Scientist: The target is a bacterial TfoX/Sxy family protein: MTYDERLAGRVRDLLGDQVEAEKRMFGGLAFMVAGRMACCVSGQGLLVKVGRAGFPELVELAHVEPMTMRDTVSDSWVRVGIDALQDERALRLWVDRGLAANPPKPGS

The starting nanobody, numbered sequentially along its chain, is: QVQLVESGGGLVQPGGSLRLSCAASGFNISESSFNWYRQVPGQGLEWVTSIFTEDFTIYADSVKGRFTVSRDNPKSTVSLQMNSLKPEDTGVYYCMAITYGRRATFHWGQGTQVTVSS

Co-folded model of the target and the binder:
Amino acid sequence: MTYDERLAGRVRDLLGDQVEAEKRMFGGLAFMVAGRMACCVSGQGLLVKVGRAGFPELVELAHVEPMTMRDTVSDSWVRVGIDALQDERALRLWVDRGLAANPPKPGS
Amino acid sequence: QVQLVESGGGLVQPGGSLRLSCAASGFNISESSFNWYRQVPGQGLEWVTSIFTEDFTIYADSVKGRFTVSRDNPKSTVSLQMNSLKPEDTGVYYCMAITYGRRATFHWGQGTQVTVSS
């Protein structure tokens, strides 16, 4: 039940009024946007649903590992360690990816 | 106001090439990520590739090695070079960007049709 409150504040500031809710999930704080979780600040890092199609490349980046829930290793979610999130461009990259993995459909 | 406009679609034979463009206006594209999706008939929206700031790129496995995304910040355009095209690449291609003003907003182009057929 802990998460980096400064990181959560940075995510909140980035997402602005698009945040529909903040929910306690996965031992952290999940940010809900467009009817889905955009990301979750958990511990000293960020949980991001990157999607199965993007997962193979993104999981190979430094300070990135598959999300593990109980004994299940995800093939569509990653945990991004705080060391990869120090500047705002890095944070924006991961928030963008969380939003882009399952965006609102065009023309809907 | 933000606009994205795709162009460059068309009819091409298998093995051929096309270059799509996404022209952006109303924001500074150097600070934004861009994403390409395609709508395949009878299927949902499929992510194809993304280009982030500083030109980091990722690709879906189905297009890796054949497609190249790039950006030209002075011209406010993002391009998708599509080589070795296959019938399964047929679809309407959309570019999308997210801006972070007072709120995060999803911006889509109108789409451009790509048809790969004999």

Colleague: All structures and binding outcomes here are predictions, with no measurements behind them.

Scientist: For round one, what is the verdict on binder mutations R102→T/F106→W?

Colleague: Neutral, by prediction. In the binder's CDR3 loop, W106 keeps phenylalanine's contacts with target L99, P103 and P104, adds V33 and A34, and hydrogen-bonds to the L99 backbone. Binder T102 makes a backbone hydrogen bond with target D17, which arginine only grazed. These additions bring no clear gain, so the starting design remains our template.

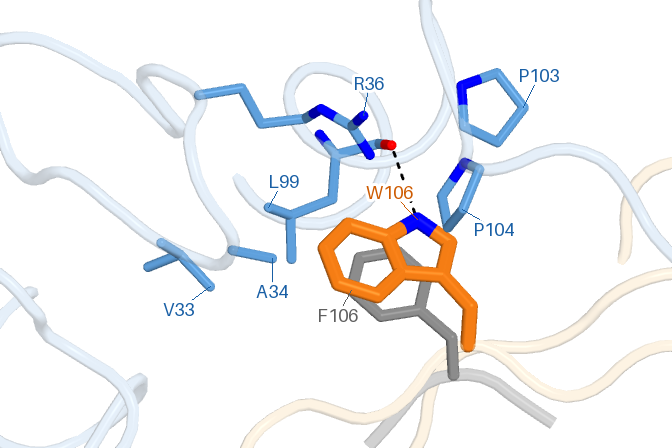
Binder F106→W, with the old side chain gray, the new one orange, and target residues including V33, A34 and L99 blue. Each close-up shows one of several predicted models, with close polar atoms joined by dashes; the text counts only contacts that most of the models share.

Scientist: What happens to binding when the binder carries E31→D/Y100→W?

Colleague: It is predicted to deteriorate. Binder position 31 only brushes target R92 either way. In CDR3, W100 retains tyrosine's contacts with target R92, D96 and L99 and adds L14 and V95. However, binder F52 leaves target L93 and binder Y59 loses its backbone bond to target E57, so fitting the larger ring may cost something elsewhere.

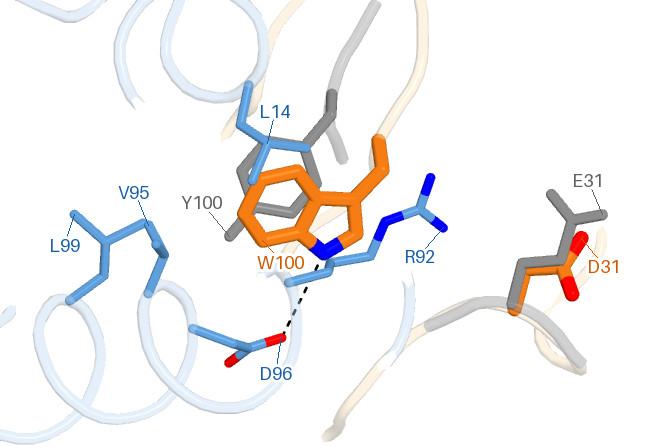
Binder E31→D/Y100→W beside target L14, R92, V95, D96 and L99.

Scientist: Does S33→R/F56→Y/Y59→R favour binding or disfavour it?

Colleague: The prediction strongly disfavours it, and no reliable pose emerges. In the template, CDR1's S33 hydrogen-bonds to target D96, CDR2's F56 rests on target L58, L61 and L93, and binder Y59's backbone bonds to target E57. Arginine may be too long for serine's place against the helix, though any of the three mutations could contribute.

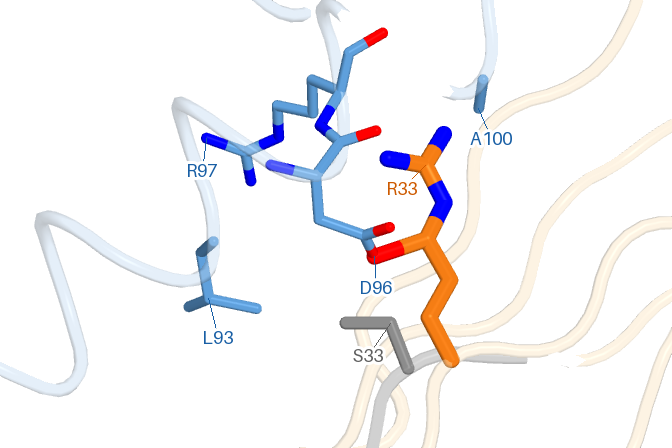
Binder S33→R beside target L93, D96, R97 and A100.

Scientist: Does I58→D/T99→V/R103→G/F106→W disrupt association with the target?

Colleague: No, predicted association is about the same. In CDR2, D58 trades isoleucine's packing against target E57, L58 and R97 for a salt bridge to R97. Binder W106 gains target Q18 and V33 but loses P103, while binder positions 99 and 103 have little contact before or after. Gains and losses may cancel, and the template stays.

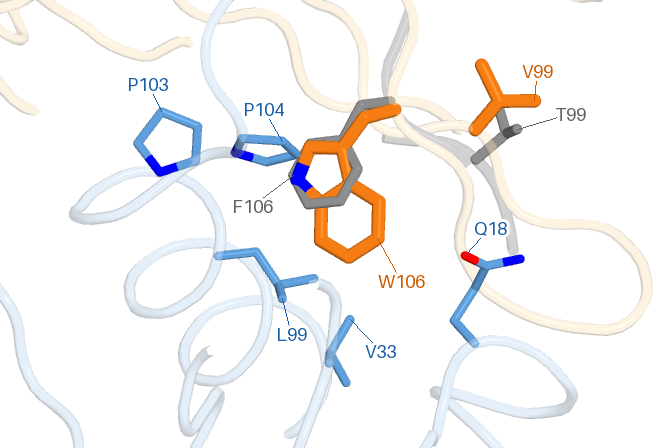
Binder T99→V/F106→W with target Q18, V33, L99, P103 and P104.

Scientist: Does T53→I/E54→Y give the target a stronger partner than the template?

Colleague: No, an equivalent one in the prediction, so neither is kept. In CDR2, I53 meets target R89, whereas threonine had no stable contact. Binder Y54 gives up glutamate's salt bridge to target R89, instead lying against R89 and L93 and hydrogen-bonding to D87. These contacts seem to offset the lost charge pair.

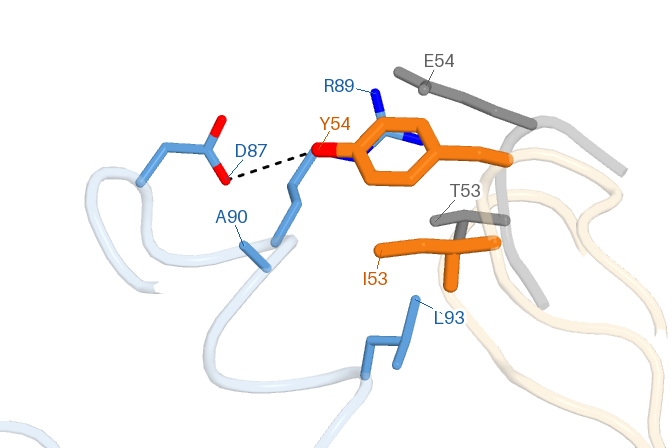
Binder T53→I/E54→Y near target D87, R89, A90 and L93.

Scientist: Verdict on I58→R/A104→L?

Colleague: Predicted to be highly detrimental. Binder L104 reaches target L15, Q18 and L99, where alanine only skimmed Q18. Binder R58 bonds to target V50's backbone but loses isoleucine's contacts with E57 and R97, and binder W47 also leaves target R97. Placing a positive charge near that arginine is a plausible cause, though it isn't isolated.

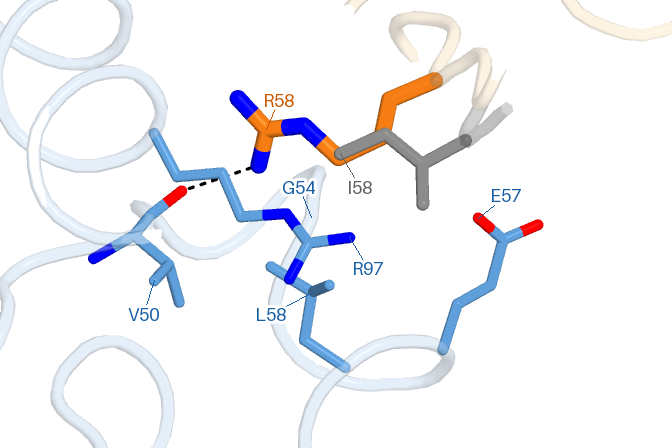
Binder I58→R among target V50, G54, E57, L58 and R97.

Scientist: What happens to binding with I98→R/Y100→M/F106→Y?

Colleague: It is expected to deteriorate sharply, leaving no trustworthy pose. All three original CDR3 residues touch target L99, and binder Y100 also hydrogen-bonds to target D96. Adding a charge to this hydrophobic cluster while removing an aromatic ring could undo it.

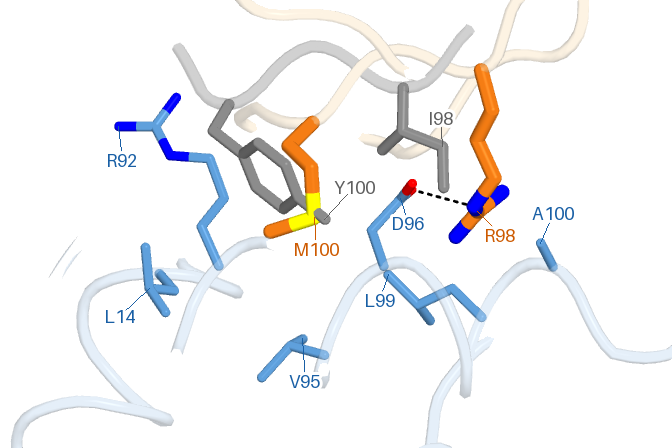
Binder I98→R/Y100→M with target residues including R92, D96, L99 and A100.

Scientist: Does I58→S/Y100→F/R102→K/F106→V favour binding or disfavour it?

Colleague: It heavily disfavours predicted binding, and the new contacts are uncertain. Binder F100 lacks the hydroxyl available to bond with target D96. Binder S58 and V106 offer less surface to cover target L58 and P103, respectively, while binder R102 was only marginally involved. Several losses may add up.

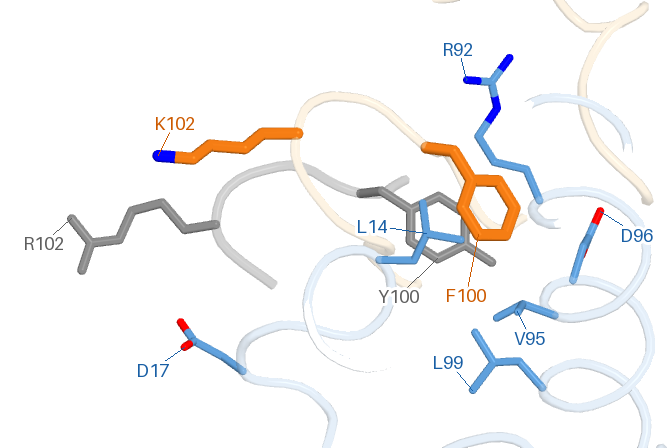
Binder Y100→F/R102→K near target D17, R92, D96 and L99.

Scientist: Does R102→L/R103→K disrupt association?

Colleague: No, modelled association is essentially unaffected. The two binder arginines only graze target D17 and Q18. Binder L102 makes no lasting contact, while K103 forms a salt bridge with target D17. A charge pair at the rim may be worth little, and the template is unchanged.

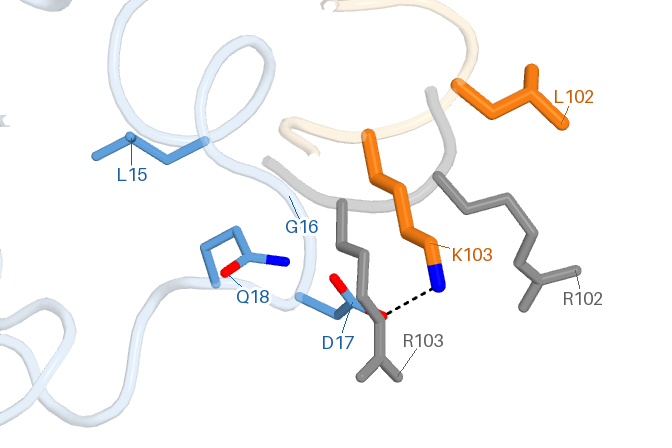
Binder R102→L/R103→K beside target L15, G16, D17 and Q18.

Scientist: Does S33→K/F52→M/E54→A/A104→G make a stronger partner?

Colleague: No, a far weaker one is predicted, with no dependable pose. The mutations remove the serine bonded to target D96, the ring against target L93 and the glutamate paired with target R89; binder A104 had little contact. Lysine at binder 33 might seem suited to target D96, but its length could outweigh that attraction.

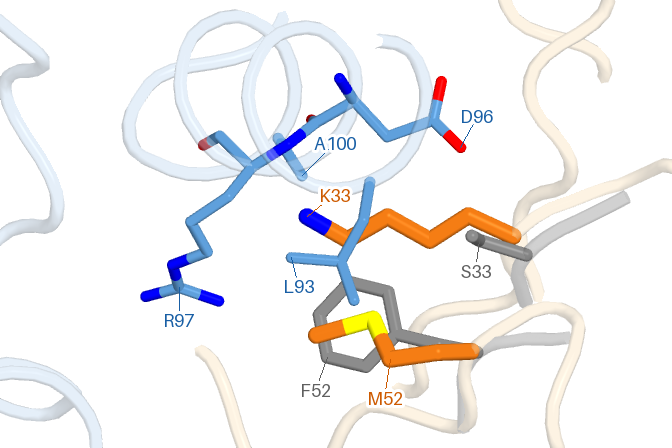
Binder S33→K/F52→M, laid onto the template's pose, with target L93, D96, R97 and A100.

Scientist: Verdict on I58→D/Y100→W?

Colleague: Beneficial, as computed, and this becomes the template. Binder D58 replaces isoleucine's packing with a salt bridge to target R97. Binder W100 loses tyrosine's bond to target D96 but spans L15, Q18, R92 and L99, while binder F52 gains target D96 and R97. Each mutation appeared earlier in other company without a gain, so the benefit seems to depend on the combination.

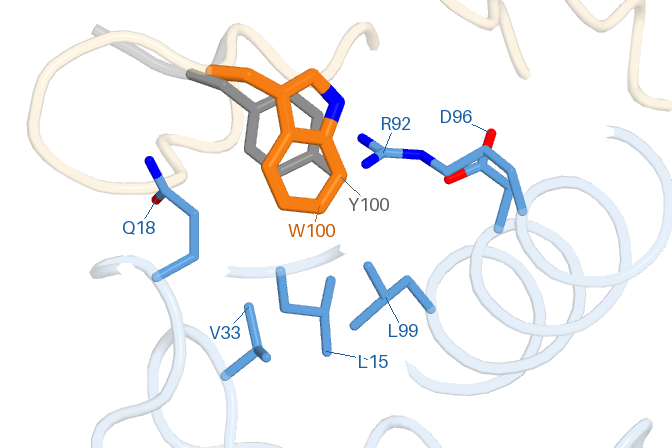
Binder Y100→W, with the old binder laid onto the new pose, near target L15, Q18, R92 and L99.

Scientist: What happens when this template carries S33→R/S50→V?

Colleague: Predicted binding falls steeply, and the binder cannot be placed reliably. Binder S33 had bonded to target D96, while S50 lightly touched target A100. Both replacements are bulkier, and another setback involving a long residue at binder 33 suggests limited room there.

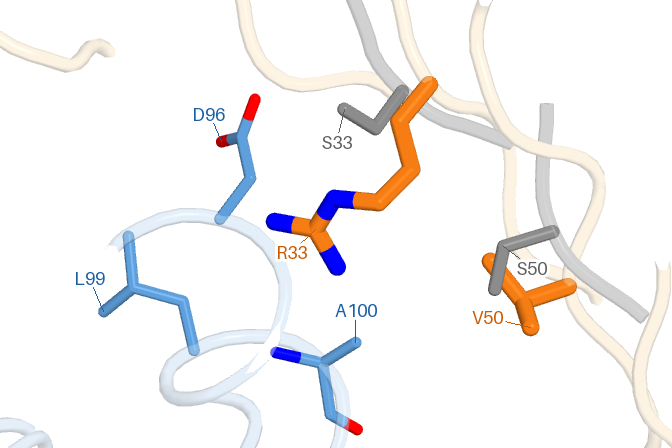
Binder S33→R/S50→V beside target D96, L99 and A100.

Scientist: Does S33→G/S50→P/R103→Q favour binding or disfavour it?

Colleague: It is predicted to disfavour it greatly, without a convincing pose. In this template, binder S33 bonds to target D96 and binder R103 forms a salt bridge with target E20; both side chains go. Proline at binder 50 might also distort the strand entering CDR2, but these effects can't be separated.

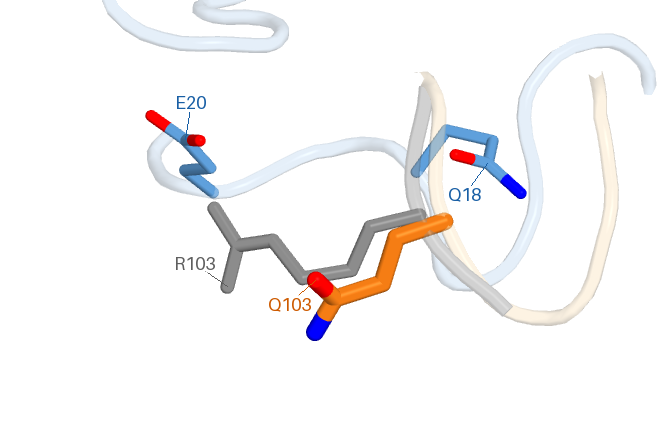
Binder R103→Q, superimposed on the template's pose, with target Q18 and E20.

Scientist: Does F52→L/I98→V disrupt association?

Colleague: Yes, predicted association is severely disrupted, and the pose shifts. Binder F52 covered target L93, D96 and R97, whereas leucine retains only R97. Binder I98 sat against target L99, which valine scarcely reaches. Both replacements are hydrophobic, which suggests that size and shape also matter along this helix.

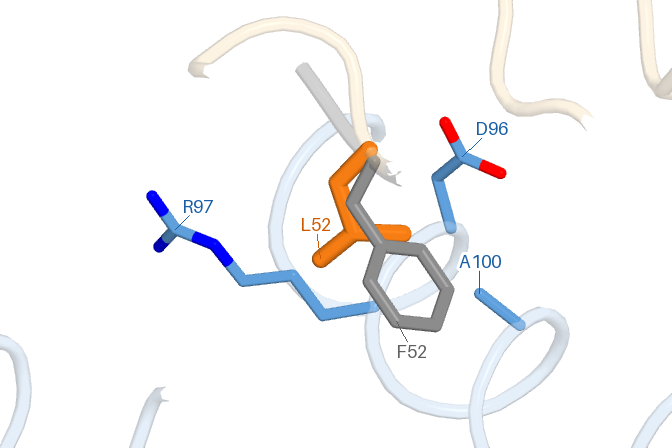
Binder F52→L, with the old binder overlaid on the new pose, beside target D96, R97 and A100.

Scientist: Does S33→P/T53→I/E54→Y/A104→I give the target a stronger partner?

Colleague: Yes, a stronger one by prediction, and all four enter the template. Binder P33 rests against target D96 in place of serine's hydrogen bond. Binder I53 gains target R92, and binder Y54 keeps contact with target R89 without the salt bridge. Binder I104 retains alanine's backbone bond to target Q18 and adds packing against Q18, V33 and L99. Binder W100 also gains a bond to target D96. The 53/54 pair was neutral earlier, hinting at a role for positions 33 or 104, though the template differed.

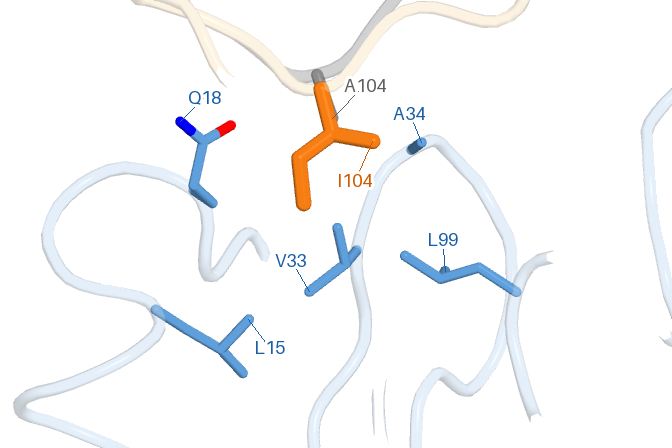
Binder A104→I among target L15, Q18, V33, A34 and L99.

Scientist: Verdict on S50→T/I53→V/Y59→H?

Colleague: Detrimental in the prediction. Binder V53 only skims target R92, where isoleucine fitted closely. Binder position 50 still just grazes target A100, and binder H59 gains a backbone bond to target E57. Reduced packing may contribute, as may repulsion, since binder D58 now lies near target E57.

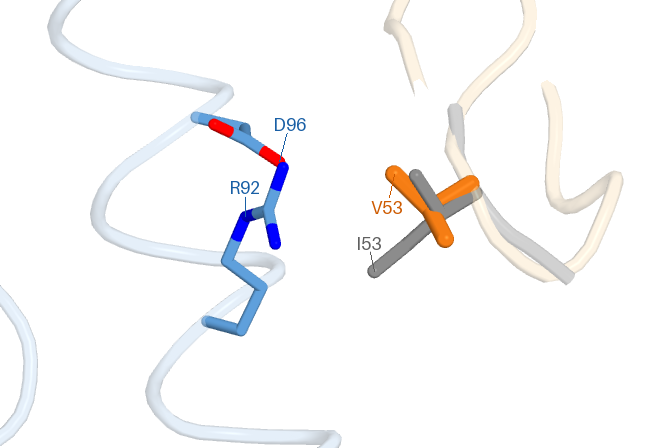
Binder I53→V beside target R92 and D96.

Scientist: What happens to binding with P33→K/F52→V/D58→Q/F106→V?

Colleague: It is expected to worsen drastically, and no pose is credible. Binder Q58 lacks the charge that paired with target R97. The valines replace rings covering the target's L93–R97 stretch and its L99, P103 and P104, while lysine replaces compact proline against target D96. Any of these could hurt.

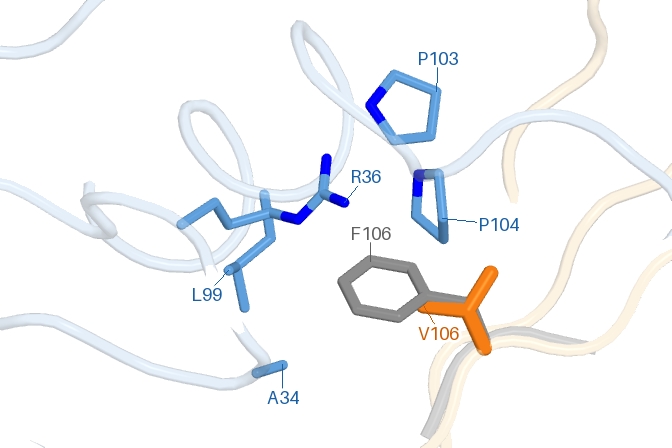
Binder F106→V, laid onto the template's pose, with target A34, R36, L99, P103 and P104.

Scientist: Does F34→M/F56→T/F106→W favour binding or disfavour it?

Colleague: It favours predicted binding, and all three are kept. Binder W106 preserves phenylalanine's contacts, adds target A34 and R36, and hydrogen-bonds to target L99's backbone, which the indole NH makes possible. Binder T56 still touches target L93, and binder position 34 has no persistent contact either way. Tryptophan is a tempting explanation, but it also appeared in two neutral rounds, so it can't take sole credit.

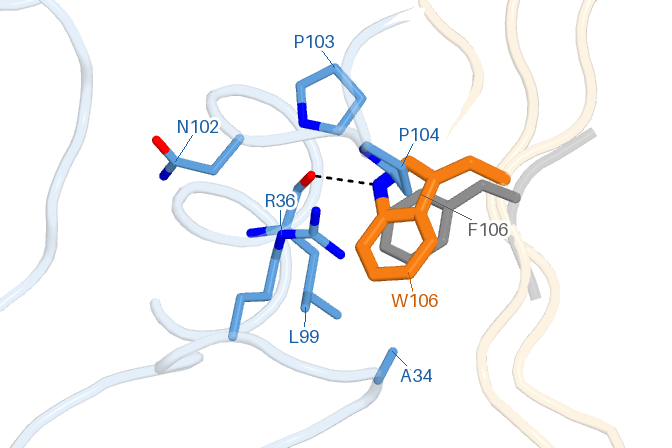
Binder F106→W among target A34, R36, L99, N102, P103 and P104.

Scientist: Which design is best overall?

Colleague: That one, predicted to bind far better than the start. It carries S33→P/F34→M/T53→I/E54→Y/F56→T/I58→D/Y100→W/A104→I/F106→W, and its sequence is: QVQLVESGGGLVQPGGSLRLSCAASGFNISESPMNWYRQVPGQGLEWVTSIFIYDTTDYADSVKGRFTVSRDNPKSTVSLQMNSLKPEDTGVYYCMAITWGRRITWHWGQGTQVTVSS

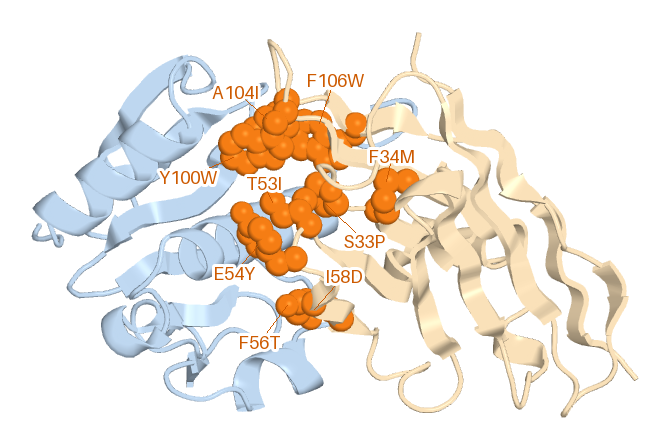
The whole final complex, with the target pale blue, the binder pale orange and side chains that differ from the start as orange spheres.

Scientist: What does this target want from a binder?

Colleague: The predictions favour broad, mostly hydrophobic coverage of the target helix from R89 to A100. On the binder, that means compact P33, aromatic F52 and W100, and isoleucines at 53 and 98. They also favour binder D58 opposite target R97, binder I104 against target V33 and L99, and binder W106 between target A34, L99 and P103.

The binder's framework contributes too: Y37 bonds to target A100's backbone, W47 covers target A53 and G54, and K64 pairs with target E57. The CDR3 backbone holds target Q18.

The predictions disfavour designs with long positive residues at binder 33, arginine at 58 or 98, or smaller side chains at 52, 98 and 106, while position 102 seems tolerant. Every round changes several residues, so these preferences are inferences from combinations, and extra contacts alone don't guarantee better predicted binding.